# Fitting a nanobody to a PAS domain

The target, a PAS domain-containing protein from Anaerolineae, presents a site where aromatic and aliphatic side chains mingle with histidines, amides and acids. A binder must cover the greasy surface without leaving polar groups buried and unpaired.

Target sequence: MKKITKLPAFIHTVDANDVLTDVNDHWLRFAQQNDAPHLTRQVVIGHSLWDFIAGFETPHLYKLMMQQVRQSQRRLVFTYRCDSPNFRRYMQMEIVPLAHQGLEYRNYLLREEPRDRVRLLDPTIGRNQELLMMCSWCNRVHCDNVWLPVEDAVKTLGLFALSELPQITHGICPDCALSFKNLT

Starting nanobody: QVQLQESGGGSVQAGGSLKLSCAASGRTLSNFLIGWFRQAPGQDREFVATINKRGRTSYADSVKGRFTISRDNAKNTGYLQMNSLKPEDTAVYYCAAGEFDLFFPVAKGNYWGQGTQVTVSS

All structures and outcomes here are computed, and none has been measured. Residues are numbered sequentially along each chain. Every edit is to the binder, and each design is compared with the parent sequence, the best one so far.

## Design 1: K53R and F100L

What would you expect K53R and F100L to do to binding? Probably weaken it greatly, with no reliable pose predicted.

In the parent, K53 in CDR2 only grazes the target, while F100 in CDR3 rests on target A36, H38 and L39. Leucine may cover that patch less well, but the edits cannot be separated. Neither is kept.

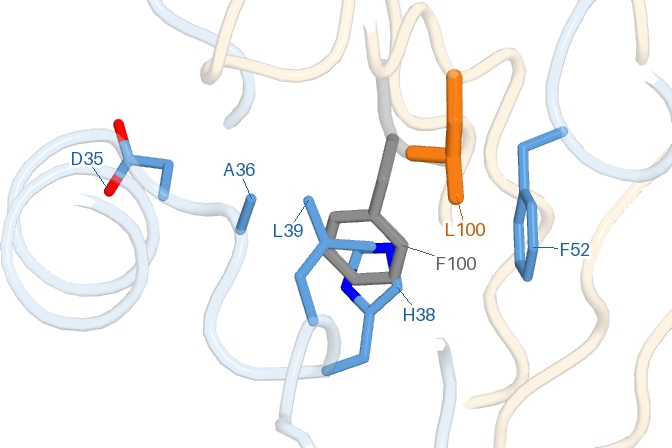
F100L near target A36, H38 and L39, with the old side chain gray, the new one orange and target residues blue. Dashes in these pictures mark polar contacts in a single prediction; the discussion ignores those that don't recur across predictions.

## Design 2: F103N

Would you expect F103N to help the binder engage the target? Yes, it is predicted to help.

In CDR3, F103 lies against target L49, W50, I53, Y62 and Y105. Asparagine keeps the tyrosine contacts and a backbone hydrogen bond to target N107, and adds a hydrogen bond to target H12. Binder D101 also gains one to target Y62. A small amide seems to suit these polar partners, and the edit joins the parent sequence.

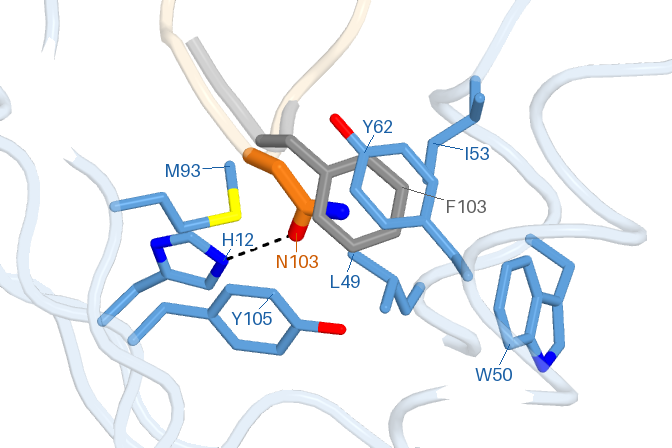
F103N among target H12, L49, Y62 and Y105.

## Design 3: L102K and Y111F

Is the target predicted to be bound less tightly after L102K and Y111F? Yes, much less tightly, with no dependable pose.

Both sit in CDR3. L102 occupies a largely hydrophobic pocket of target H12, L20, W27, V44, L49 and F52, whereas Y111 makes no steady contact. Burying lysine's charge is the likelier problem, though this pair cannot prove it. Both are dropped.

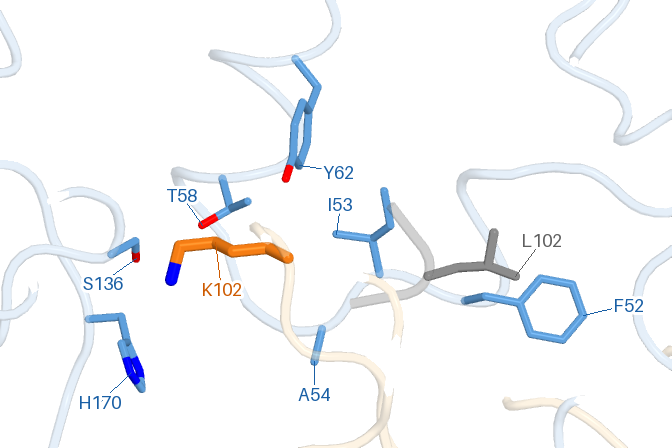
L102K, laid onto the earlier design's pose, with target F52, I53, A54 and Y62.

## Design 4: G35Q and N103Y

What would you expect if G35Q and N103Y were applied together? Expect far weaker binding, as the model finds no convincing complex.

G35 in CDR1 barely reaches target H38, and N103 hydrogen-bonds to target H12. Both replacements add bulk, and tyrosine removes the bonding amide, so either could be responsible. The parent sequence stands.

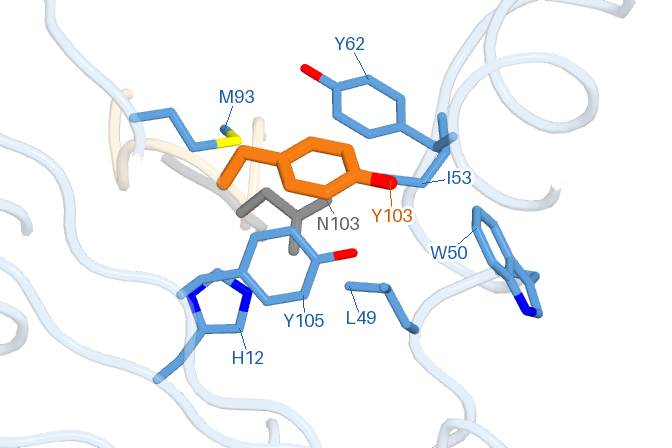
N103Y beside target H12, Y62 and Y105.

## Design 5: F104Y and N110P

What would F104Y and N110P do to the strength of binding, if anything? Probably reduce it sharply, leaving no trustworthy predicted pose.

Within CDR3, F104 now only brushes target Y80 and N107, but N110 hydrogen-bonds to both the side chain and backbone of target D35. Proline cannot donate hydrogen bonds and constrains the loop, which may explain the loss, although the tyrosine could contribute. Neither edit stays.

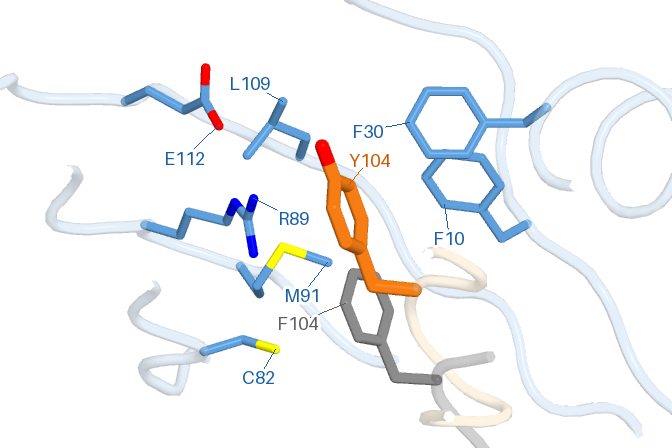
F104Y with target F10, F30, C82 and M91.

## Design 6: N52T and P105A

Should N52T and P105A help the binder engage the target? Yes, modelled binding improves.

In CDR2, threonine gives up asparagine's hydrogen bond to target D51 but touches both D51 and F52. In CDR3, alanine keeps proline's contact with target W27 and trades F30 for F10 and A31. Better nonpolar fit or a freer backbone could help, but neither edit can take sole credit. Both are carried forward.

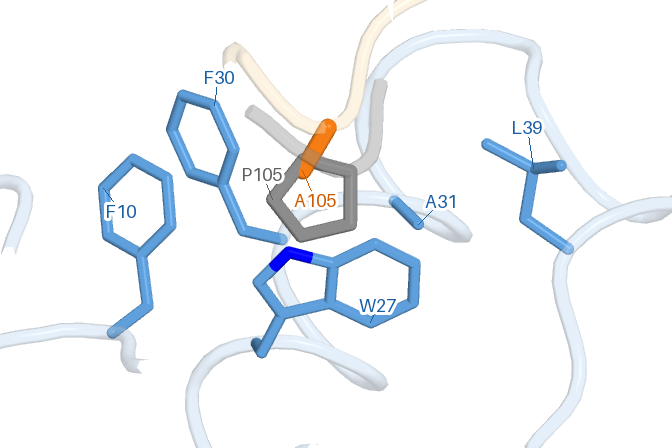
P105A against target F10, W27, F30 and A31.

## Design 7: L33E

Will modelled binding be looser after L33E? Yes, far looser, and no credible pose remains.

L33 in CDR1 lies against the rings of target H38 and F52. Glutamate substitutes a carboxylate that is probably costly to shield from water there. Leucine stays.

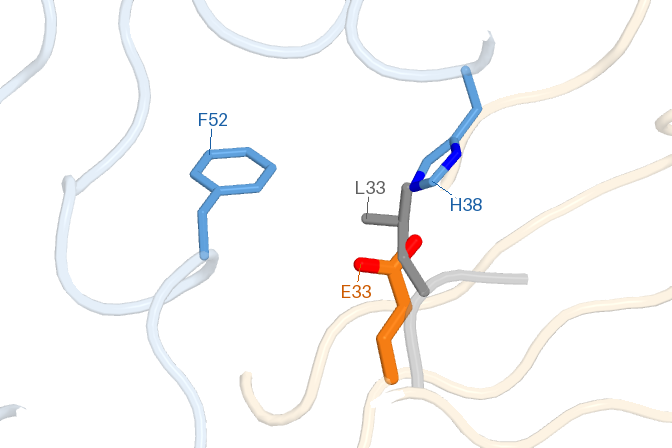
L33E next to target H38 and F52.

## Design 8: N103V

What would you expect from N103V? Expect much weaker binding, with the prediction unable to place the binder reliably.

N103 now hydrogen-bonds to target H12 and Y105. Valine is similar in size, but its side chain can make neither bond, which may matter in this parent's version of the loop. The edit is set aside.

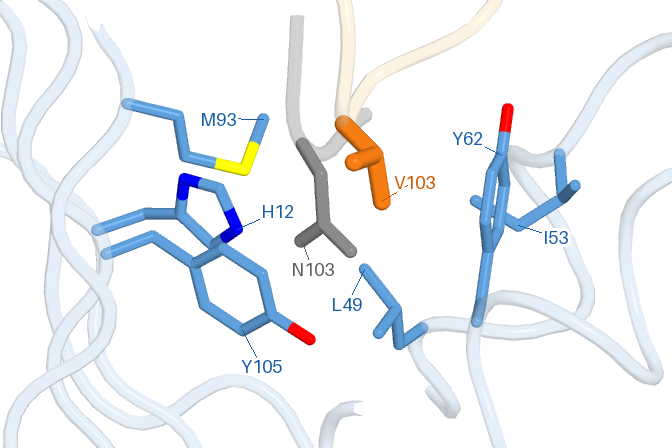
N103V among target H12, L49, Y62 and Y105.

## Design 9: F104Q

What would you expect F104Q to do to binding? Probably strengthen it.

F104 in CDR3 touches target Y80, M93 and W137. Glutamine retains only Y80 but adds a hydrogen bond to the backbone of target S136. Other contacts shift too, including the loss of binder R56's salt bridge to target D51. A flexible polar side chain seems to suit this spot better than a ring, and it enters the parent sequence.

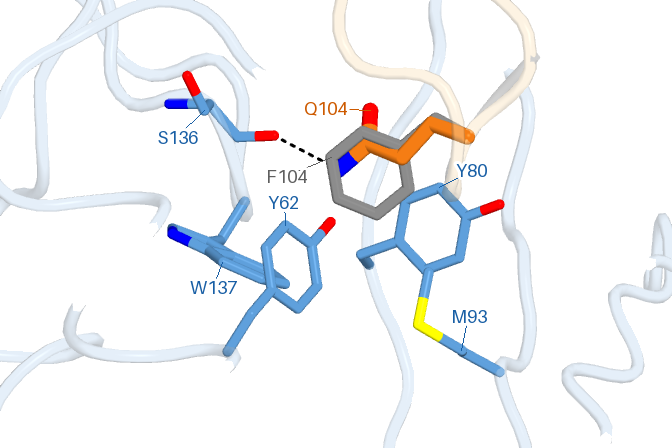
F104Q near target Y80, M93, S136 and W137.

## Design 10: N110E

Would you expect N110E to aid engagement? No, it should hinder it severely.

N110 makes two hydrogen bonds to target D35. Glutamate loses both and moves to target P37 and H38, hydrogen-bonding to the histidine, while binder A107 also loses touch with D35. Repulsion between the two acids is a plausible cause, and like proline, glutamate lacks a side-chain donor. Asparagine is retained.

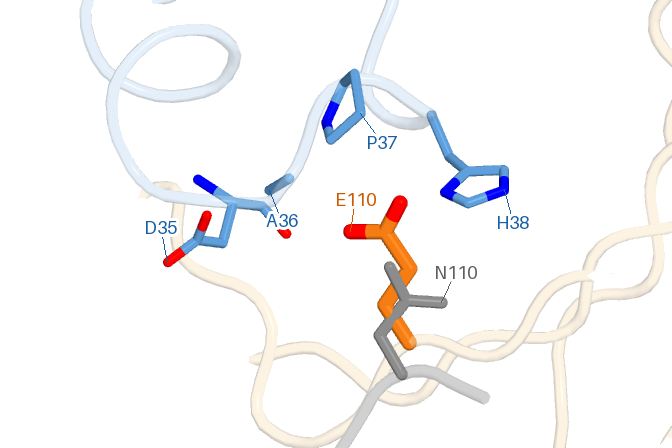
N110E along target D35, A36, P37 and H38.

## Design 11: T52R and L102Y

Is the target expected to be held less tightly after T52R and L102Y? Yes, far less, with no well-defined pose.

T52 rests on target D51 and F52, while L102 fills the pocket beside target W27. Arginine might pair with D51, but it is much longer, and tyrosine brings a ring and hydroxyl into a space that fits leucine. Either could crowd the interface, and both are discarded.

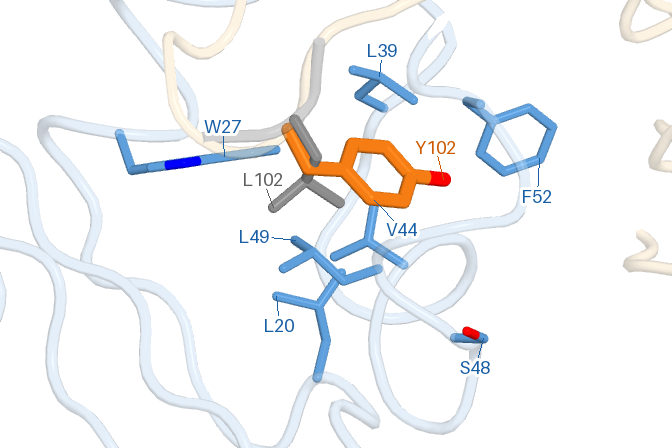
L102Y among target L20, W27, V44, L49 and F52.

## Design 12: F100Y and N103V

What would you expect if F100Y and N103V were applied together? Expect roughly unchanged binding.

Y100 preserves phenylalanine's contacts and adds a hydrogen bond to target H38. V103 loses the bonds to target H12, Y105 and N107, yet still nestles among H12, L49, Y62 and Y105. Valine's predicted cost in design 8 therefore depends on context: Y100 may compensate, or Q104, acquired since, may steady the loop. The parent sequence is unchanged.

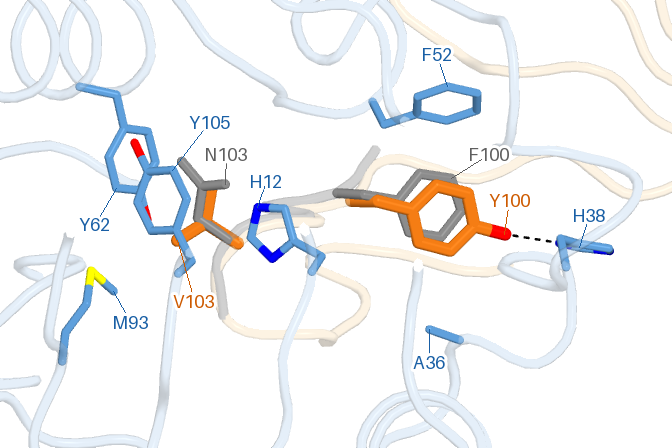
F100Y and N103V with target H12, H38, Y62 and Y105.

## Design 13: E99L

What might E99L do to the strength of binding? It is predicted to increase it.

Both side chains at this CDR3 position touch target A54, whose methyl group should suit leucine better than a charged neighbor. Farther away, binder V2 gains a backbone hydrogen bond to target R127, and binder R27 bonds to target Q167. The local contact does not explain those gains. The edit is carried forward.

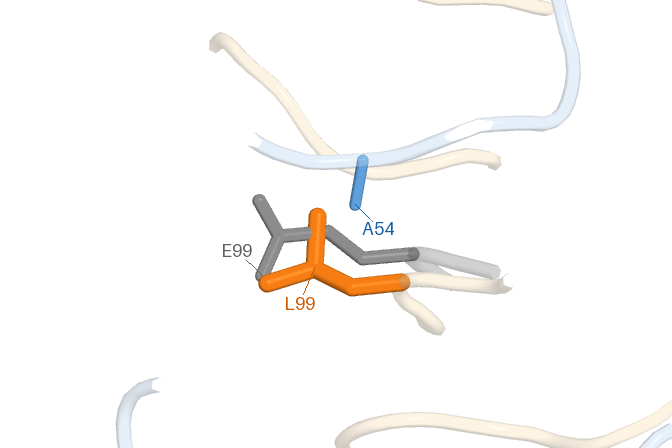
E99L beside target A54.

## Design 14: L102W

Should L102W help the binder engage the target? No, predicted binding suffers greatly and the pose becomes uncertain.

L102 contacts six target residues while its backbone hydrogen-bonds to target W27 and F52. Tryptophan is hydrophobic too, but probably too large to enter without displacing that backbone. Leucine remains.

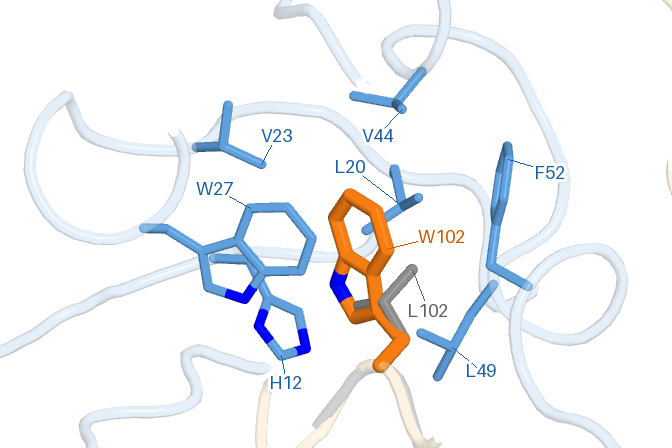
L102W among target H12, L20, W27, V44, L49 and F52.

## Design 15: R56S

Will the target be bound less tightly after R56S? No, about equally tightly in the prediction.

In this parent, R56 in CDR2 hydrogen-bonds to target H47 and forms a salt bridge with D51. Serine hardly reaches either, but binder S58 gains hydrogen bonds to target Q42, V43 and H47, perhaps offsetting the loss. The edit is not adopted.

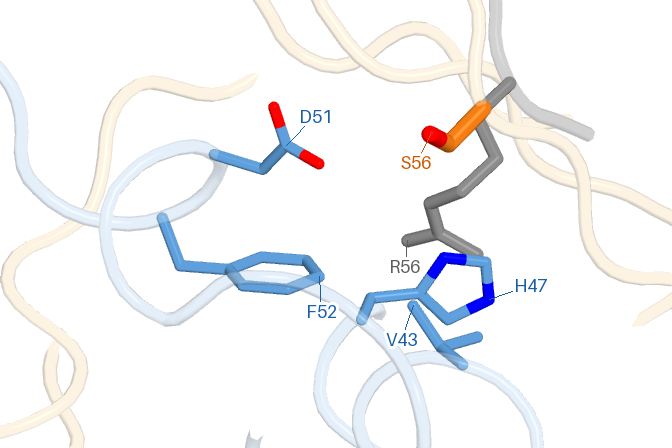
R56S near target V43, H47 and D51.

## Design 16: V106K

What would you expect from V106K? Probably little change in binding.

V106 in CDR3 touches target F30, N34 and C82, and lysine keeps only C82. Binder K108 gains hydrogen bonds to target A54 and T58, while binder V2 and R27 lose theirs. These changes may balance, and lysine's charge may be able to reach water here. The parent keeps valine.

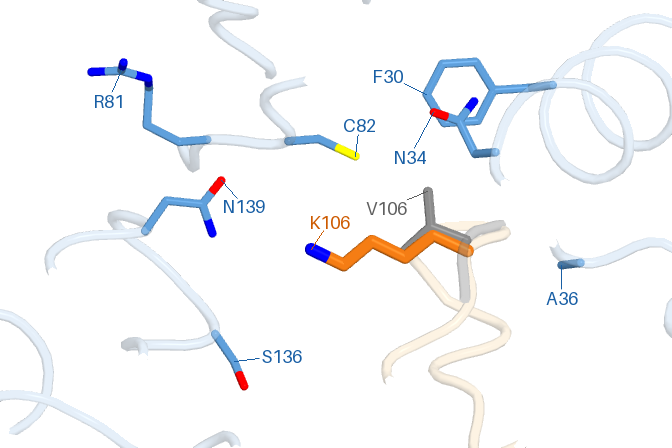
V106K near target F30, N34 and C82.

## Design 17: R27K and L102I

What would R27K and L102I do to binding, if anything? Probably almost nothing.

In CDR1, lysine preserves arginine's hydrogen bond to target Q167. I102 keeps both backbone bonds and most pocket contacts, exchanging target H12 for I53. Both edits conserve the original chemistry, which likely explains the tolerance. Neither is carried forward.

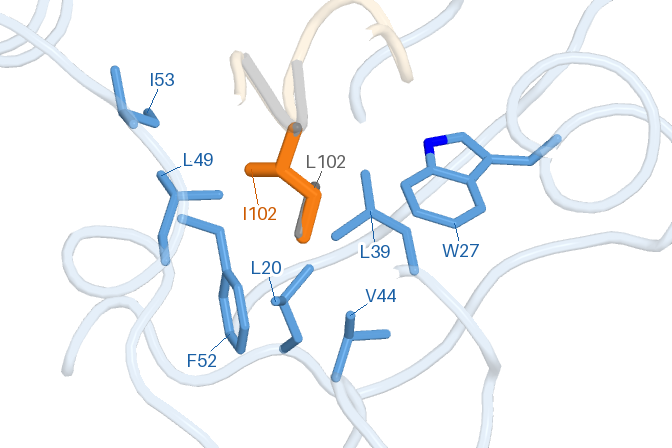
L102I among target L20, W27, V44, L49, F52 and I53.

## Design 18: G35V

Would you expect G35V to help engagement? No, it should hinder it.

Valine reaches target H38, which glycine scarcely touches, but binder L33 loses H38 and framework F37 loses both target P37 and H38. The added side chain seems to wedge these surfaces apart, as glutamine may have done in design 4. Glycine stays.

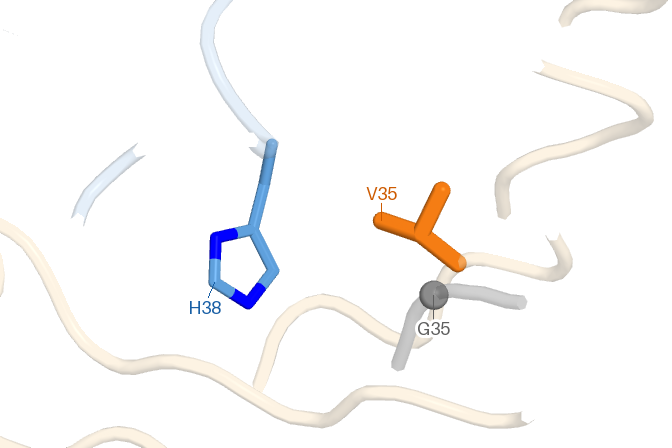
G35V against target H38.

## What this target wants from a binder

The best sequence is design 13, which carries N52T, E99L, F103N, F104Q and P105A. It is predicted to bind far better than the start, with a confidently modelled interface.

Final nanobody: QVQLQESGGGSVQAGGSLKLSCAASGRTLSNFLIGWFRQAPGQDREFVATITKRGRTSYADSVKGRFTISRDNAKNTGYLQMNSLKPEDTAVYYCAAGLFDLNQAVAKGNYWGQGTQVTVSS

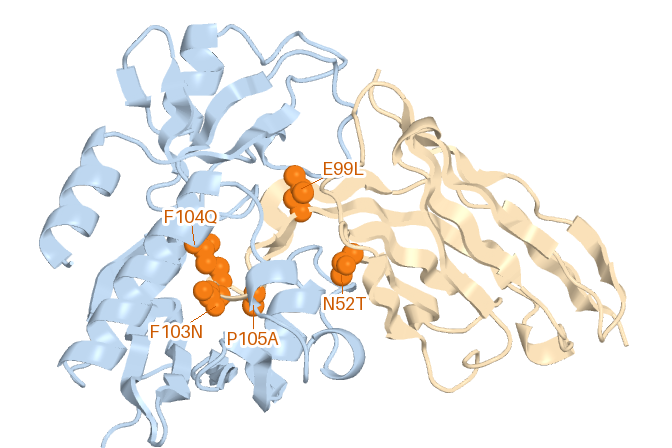
The final complex, with the target pale blue, the binder pale orange and side chains that differ from the start as orange spheres.

The predictions favor an interface carried mainly by CDR3. Binder position 102 wants a medium aliphatic side chain, leucine or isoleucine, in the pocket beside target W27 and F52. Position 100 suits an aromatic ring against target H38, and position 99 prefers leucine to glutamate.

Around these, the models favor amides with hydrogen-bond partners: binder N103 with target H12 and Y105, Q104 with the target S136 backbone, and N110 with target D35. Valine at 103 is tolerated in only one of two settings. Binder T52 and A105 are favored as a pair, while L33 and the tiny G35 leave target H38 well seated. Binder positions 27, 56 and 106 appear more forgiving.

The clearest things to avoid, by prediction, are an acid at binder position 33 or 110, tryptophan at 102 and added bulk at 35. Lysine or tyrosine at 102 and proline at 110 are also suspect, though each appears only alongside another edit.